Client: The target is a U-box domain-containing protein from Emiliania huxleyi, possibly just one domain of it. Its sequence is: EPPADFICPITTELMSDPVMAADGHAYERSAIERWLATKSTSPMTGEELELTRLFPNHILRRMIREWREAH

My starting nanobody, numbered sequentially along the chain, is: QVQLVETGGGLVQAGGSLRLSCAASGNTSGIFNMGWYRQAPGKQRELVAAIVEKDFTLYADSVQGRFTISRDNAKNAVYLQMNSLTPEDTAVYFCNAVARDRRNRGSKEIYWGQGTQVTVSS

Co-folded model of the target and the binder:
Amino acid sequence: EPPADFICPITTELMSDPVMAADGHAYERSAIERWLATKSTSPMTGEELELTRLFPNHILRRMIREWREAH
Amino acid sequence: QVQLVETGGGLVQAGGSLRLSCAASGNTSGIFNMGWYRQAPGKQRELVAAIVEKDFTLYADSVQGRFTISRDNAKNAVYLQMNSLTPEDTAVYFCNAVARDRRNRGSKEIYWGQGTQVTVSS
């Protein structure tokens, strides 16, 4: 019952190291890095990403950690 | 709405095999990720295996090399072949699916099956 926004679309688990891709969606870093090793598309949209650089999402990471500690 | 129905659970001796099946029905057009989770008594539900799109597979370390996930996209079905089972694999196994809405919004919905019991006796 965790919020859907805290769940990685690839692993379907709570993220511990959420990163943002160019599609505006968050993913578990290890999962999206593995995806991008062989693909250049967004897992969420199926469309090509403009770039494959990933950005840490520190706010989301904190929110997920706080959710886990409260549940 | 998507409904997920698991089959194939049961009682098996250690060292044995089982094959789980999960079929999705309803509005399945947005499903891009299907997989299996398990929950043993007193433990958190954990990922077992997932397959994303056609061929991107993930496995928990504890099942790597023993379990194989596969998918029939035409039937919106996912399968888990479980070999070399041990009592540690005893759990309720849940099918899971993630669906997206491609119409200018990029939202996702997460669906769960009812679960099927797998019991591995020593």

Where is the site?

Consultant: Mostly on the target's loops, from Ile7 to Glu13 and around Pro43 and Met44, with helical Arg34 and Trp35 alongside. The structures here are modeled, so every effect on binding is a prediction, not a measurement.

Client: What if I change the nanobody's Met34 to Arg, Asp101 to Leu, Lys108 to Phe and Glu109 to Arg?

Consultant: That mutant is predicted to bind better and becomes the running best. In CDR3, Lys108 hydrogen-bonds to the backbone of target Ala4 and Ile7; Phe gives that up but lies against target Ile7, Pro9 and Met44. A ring plausibly suits this nonpolar patch, though the other replacements, which make no steady contact, may contribute.

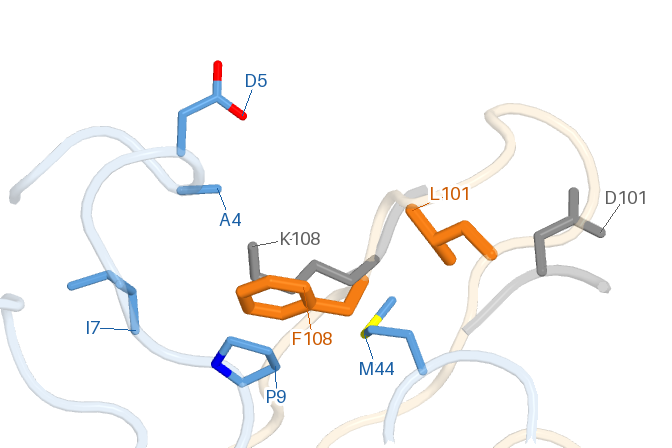
Lys108 to Phe and Asp101 to Leu, with target Ile7, Pro9 and Met44; old side chains are gray, new ones orange and target residues blue. Here and below, any dashes link polar atoms that lie close in one sampled model; the text counts only contacts that most of the models share.

Client: From there, Val98 to Ile, Gly106 to Ser and Phe108 to Leu?

Consultant: It is predicted to bind far worse, with no reliable pose. Val98 and Gly106 only graze the target in the running best, while Phe108 covers the nonpolar patch. Losing the ring may matter, but these CDR3 replacements cannot be separated.

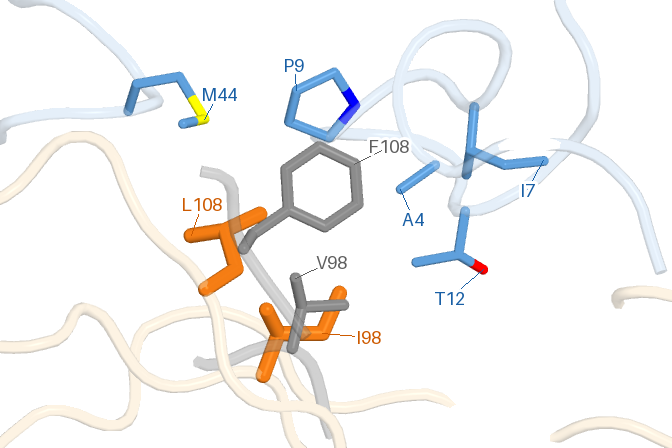
Phe108 to Leu and Val98 to Ile, with target Ile7, Pro9, Thr12 and Met44.

Client: Phe32 to Arg, Val52 to Asn and Ser107 to Asp?

Consultant: These are predicted to be strongly deleterious, leaving the placement uncertain. CDR1's Phe32 rests on target Met44 and CDR2's Val52 on target Trp35, so polar side chains probably fit poorly there.

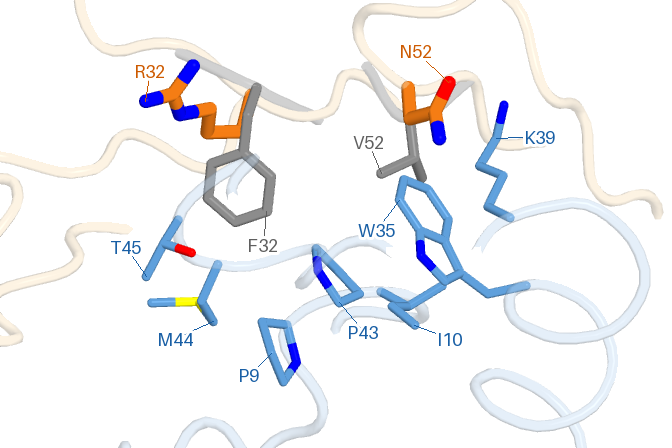
Phe32 to Arg and Val52 to Asn, laid onto the earlier pose, with target Trp35 and Met44.

Client: How about Ala50 to Ile, Asp55 to Gln, Phe56 to Val and Arg100 to Ser?

Consultant: The set is predicted to destabilize the complex greatly, and no dependable pose emerges. Gln cannot keep Asp55's salt bridge to target Lys39, Val offers target Arg34 and Trp35 less surface than Phe, and Ser probably cannot reach the backbone of target Pro43 and Met44 as Arg100 does.

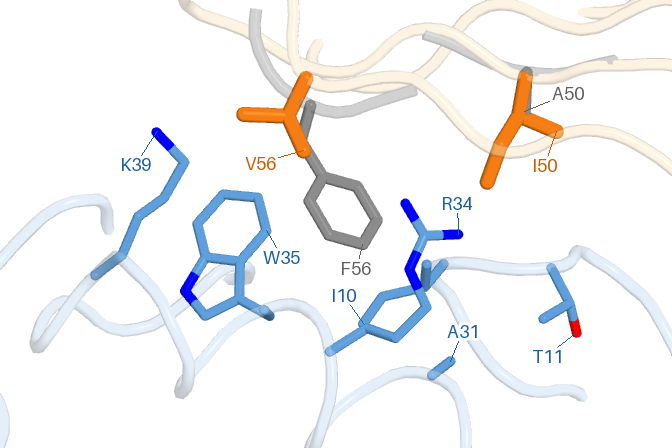
Phe56 to Val and Ala50 to Ile, laid onto the earlier pose, with target Ile10, Arg34 and Trp35.

Client: Phe56 to Tyr, Phe108 to Trp and Ile110 to Arg?

Consultant: Again the mutant is predicted to bind far worse, without a trustworthy pose. Both rings stay aromatic but grow, and a charge replaces Ile110's nonpolar contact with target Thr12. Any of these could be responsible.

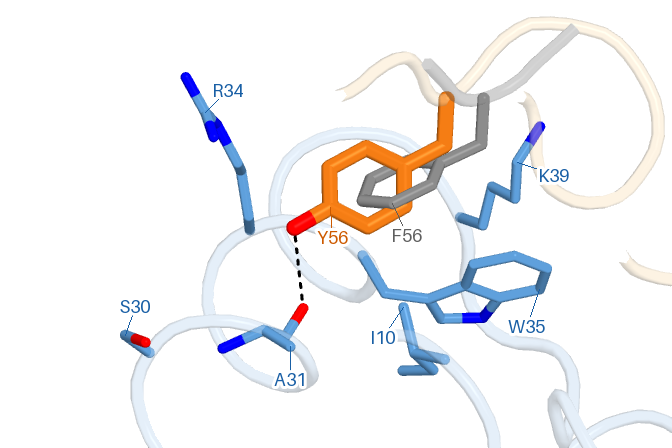
Phe56 to Tyr, with target Arg34, Trp35 and Lys39.

Client: Phe56 to Leu, Thr57 to Val and Gly106 to Arg?

Consultant: They are predicted to be highly deleterious, and the pose is unresolved. Thr57 bonds to target Arg34 through its backbone, which Val retains. Likelier causes are the lost ring beside target Trp35, or a bulky Arg near target His25 and Met44.

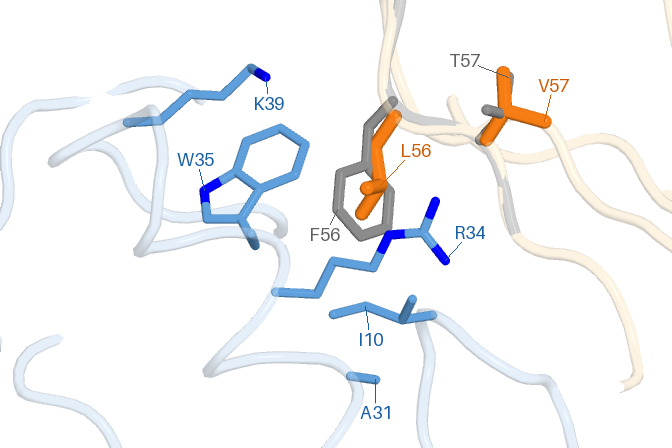
Phe56 to Leu and Thr57 to Val, with target Arg34 and Trp35.

Client: What about Leu58 to His, Ser107 to Asp and Ile110 to Trp?

Consultant: This combination is predicted to destabilize the complex severely, with no convincing placement. Leu58 lies against target Arg34 and Ile110 against target Thr12; rings may fit badly where these aliphatic side chains sit.

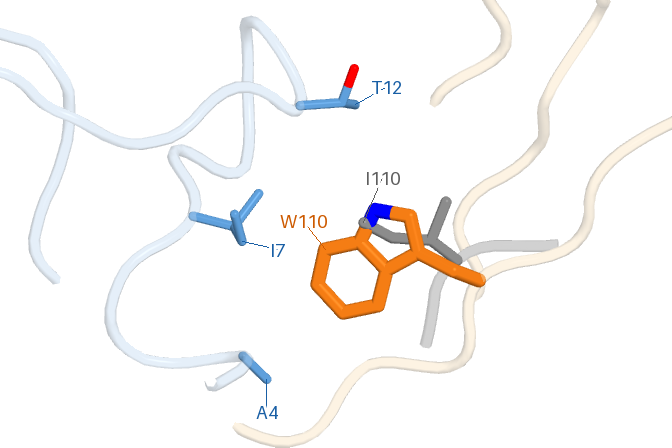
Ile110 to Trp, with target Ala4, Ile7 and Thr12.

Client: Val52 to Ile, Glu53 to Tyr and Ser107 to Asp?

Consultant: That is predicted to be neutral, so the running best stands. Both CDR2 positions keep their contact with target Trp35, while Ile52 adds target Ile10 and Tyr53 hydrogen-bonds to the backbone of target Pro43. Losses may offset this, including Arg100's bond to that backbone and Asp55's salt bridge. Asp107 is tolerated here, so it seems unlikely to explain the earlier setbacks alone.

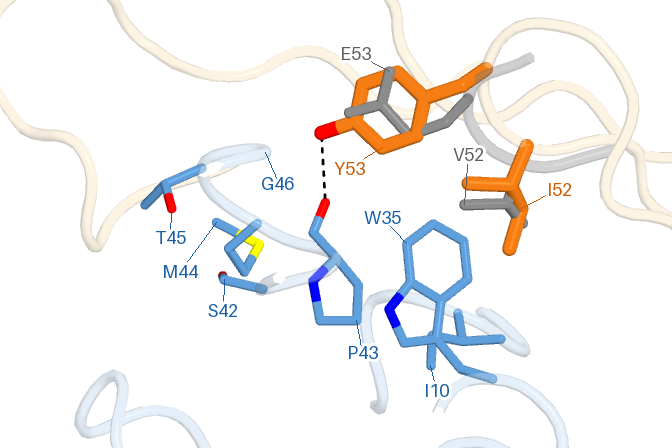
Glu53 to Tyr and Val52 to Ile, with target Ile10, Trp35 and Pro43.

Client: Lys54 to Glu, Ser107 to Arg, Phe108 to Leu and Arg109 to Glu?

Consultant: This mutant is predicted to bind worse. Leu108 keeps target Pro9 and Met44 but loses Ile7, and the binder's Ile110 leaves target Thr12. Thinner packing is a plausible cause, though the charge changes, which make little or no contact, could also count.

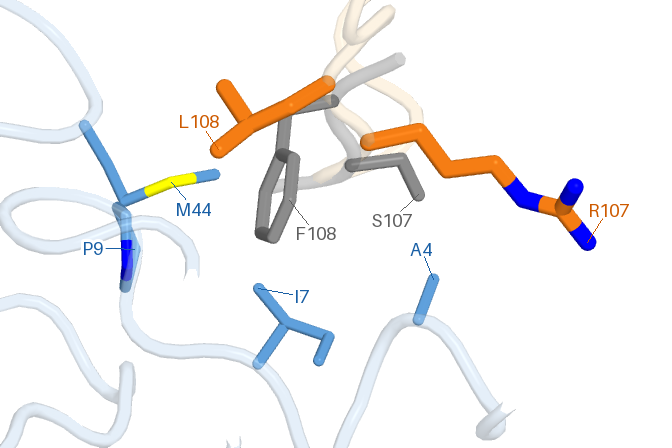
Phe108 to Leu and Ser107 to Arg, with target Ile7, Pro9 and Met44.

Client: Phe32 to Leu, Phe56 to Leu and Asn96 to Glu?

Consultant: Together they are predicted to be very deleterious, yielding no reliable pose. The rings facing target Met44 and Trp35 disappear, and a longer, charged side chain may disrupt Asn96's hydrogen bond to target Thr12.

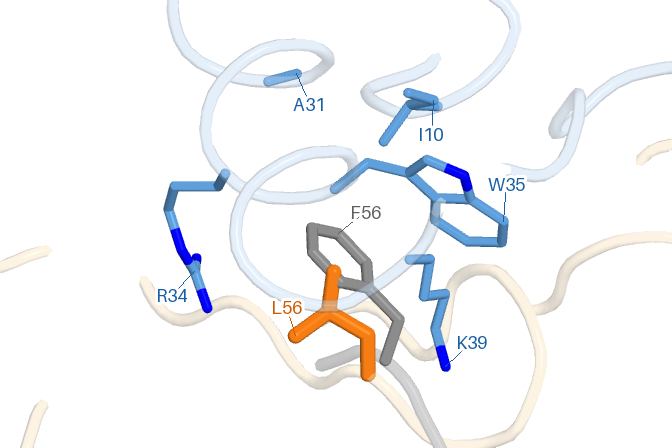
Phe56 to Leu, laid onto the earlier pose, with target Arg34 and Trp35.

Client: Phe56 to Trp, Arg100 to Phe, Ser107 to Glu and Ile110 to Leu?

Consultant: These are predicted to destabilize the complex. Trp56 adds target Ile10 and Lys39 to its contacts, and Leu110 adds target Ile7. However, Phe100 only brushes target Met44 and cannot make Arg100's backbone hydrogen bonds, a loss that may outweigh the extra packing.

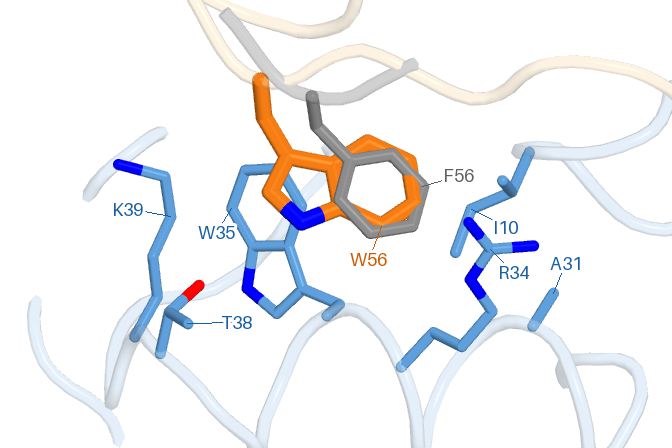
Phe56 to Trp, with target Ile10, Arg34, Trp35 and Lys39.

Client: And Phe32 to Ala, Ala50 to Ser and Asp55 to Phe?

Consultant: The mutant is predicted to bind much worse, and its position is uncertain. Ala32 would leave target Met44 less covered, Ser50 brings a hydroxyl near target Ile10, and Phe55 cannot pair with the charge on target Lys39.

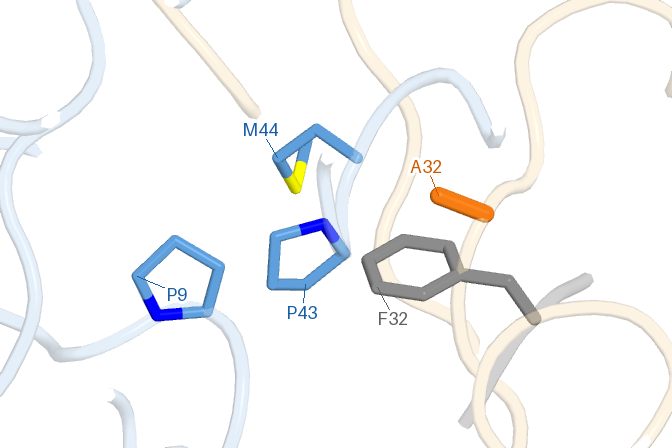
Phe32 to Ala, with target Pro9, Pro43 and Met44.

Client: Phe32 to Met, Val52 to Ile and Asp55 to Glu?

Consultant: Although conservative, they are predicted to be strongly deleterious, with no dependable pose. Ile52 is tolerated in an earlier mutant, so suspicion falls on losing the ring against target Met44 or lengthening the acid facing target Lys39.

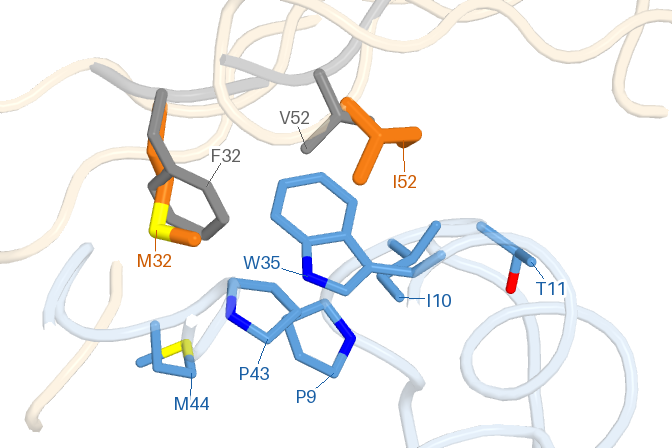
Val52 to Ile and Phe32 to Met, laid onto the earlier pose, with target Ile10, Trp35 and Met44.

Client: Val52 to Glu, Arg100 to Phe, Gly106 to Ile and Ser107 to Ala?

Consultant: It is predicted to bind far worse, and in a different pose. Position 52 trades target Trp35 for a salt bridge with target Arg53, Phe100 skims target Asn57, and Ile106 meets target Asp5. These contacts apparently do not compensate for the original ones.

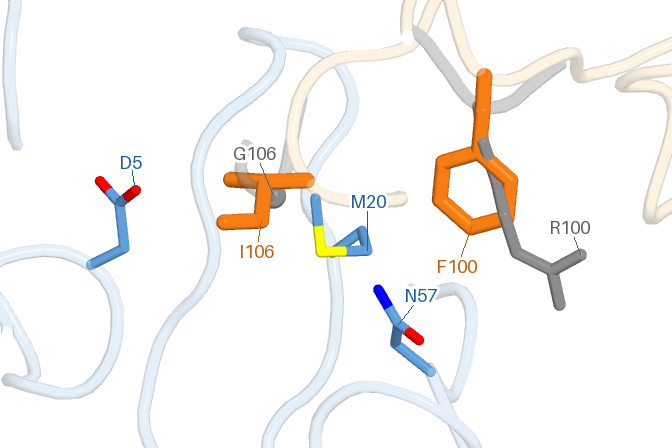
Arg100 to Phe and Gly106 to Ile, with the old binder laid onto the new pose, by target Asp5, Met20 and Asn57.

Client: Glu53 to Gln, Arg105 to Pro and Gly106 to Ser?

Consultant: These are predicted to stabilize the complex, giving a new running best. Gln53 stays on target Trp35 and adds hydrogen bonds to the backbone of target Pro43 and Met44, while Arg100 releases Pro43. An amide can donate such bonds, unlike a carboxylate. Ser106's backbone now bonds to target His25, and Pro105 may stiffen CDR3, so the credit is uncertain.

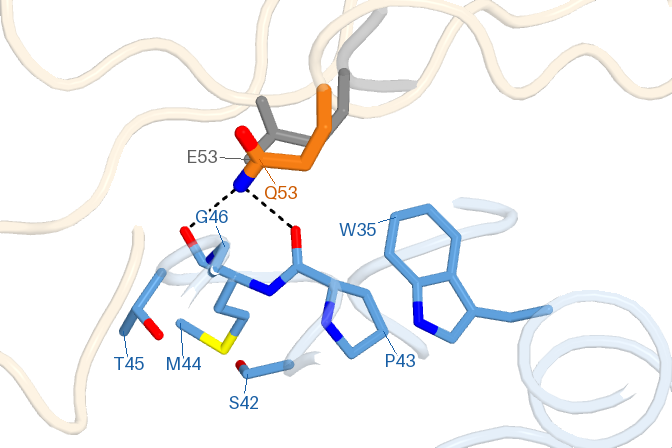
Glu53 to Gln, with target Trp35, Pro43 and Met44.

Client: On that design, Phe32 to Arg, Phe108 to Asn and Ile110 to Lys?

Consultant: They are predicted to be severely deleterious, with no credible pose. The original side chains cover target Ile7, Pro9, Thr12 and Met44, a largely nonpolar surface that probably offers polar replacements little.

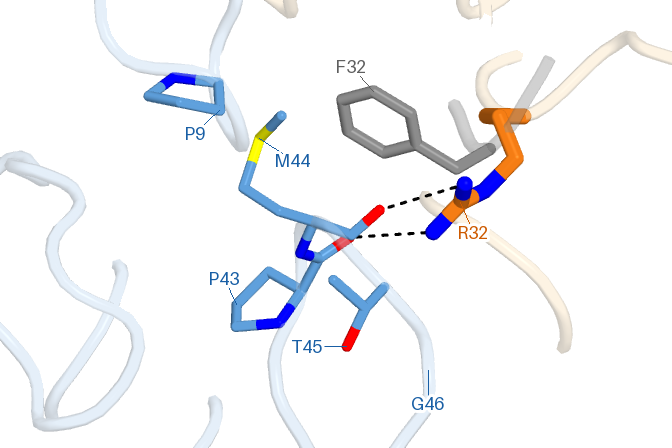
Phe32 to Arg, with target Pro9, Pro43 and Met44.

Client: Val98 to Ala, Ser107 to Arg and Ile110 to Val?

Consultant: This mutant is predicted to bind better and becomes the running best. Val110 keeps the contact with target Thr12, which Ala98 only grazes, and framework Tyr37 shifts its packing from target Thr12 to Glu13. Arg107 moves from near target His25 and Met44 to brush target Asp5, perhaps attracted by its charge. These small shifts do not clearly explain the gain.

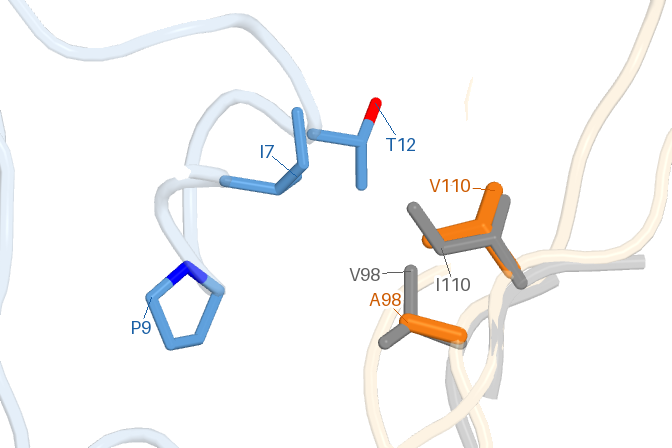
Ile110 to Val and Val98 to Ala, with target Ile7, Pro9 and Thr12.

Client: Which design is best overall?

Consultant: That one, which is predicted to bind far better than the start. It carries the binder's new Arg34, Gln53, Ala98, Leu101, Pro105, Ser106, Arg107, Phe108, Arg109 and Val110. Its sequence is: QVQLVETGGGLVQAGGSLRLSCAASGNTSGIFNRGWYRQAPGKQRELVAAIVQKDFTLYADSVQGRFTISRDNAKNAVYLQMNSLTPEDTAVYFCNAAARLRRNPSRFRVYWGQGTQVTVSS

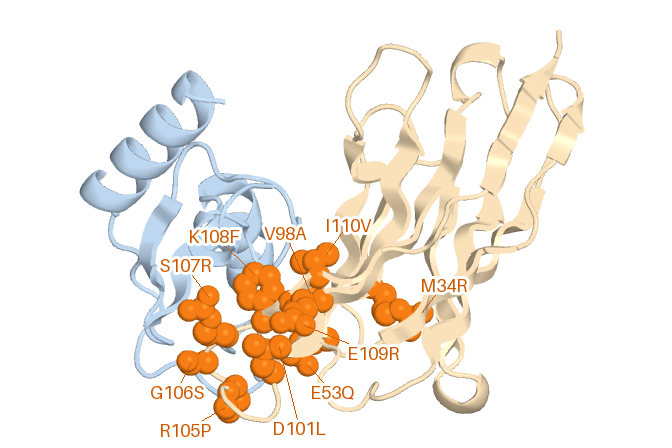
The final complex, with the target pale blue, the binder pale orange and side chains that differ from the start as orange spheres.

Client: So what does this target want from a binder?

Consultant: The predictions favor Phe at binder positions 32 and 108, covering target Pro9 and Met44, and Phe56 with a small aliphatic residue at 52 against target Trp35. A modest nonpolar side chain such as Val suits position 110, beside target Thr12.

Among the polar contacts, they favor Gln53 bonding to the backbone of target Pro43 and Met44, Asp55 pairing with target Lys39, and Arg100 lying along target Met44 and Thr45. The binder's Asn33, Tyr37, Leu47 and Asn96 supply hydrogen bonds along the target loop from Pro9 to Glu13.

They argue against removing those Phe rings, putting charges at 32, 52 or 110, and replacing Asp55 or Arg100. Because the replacements come in groups, each preference remains an inference.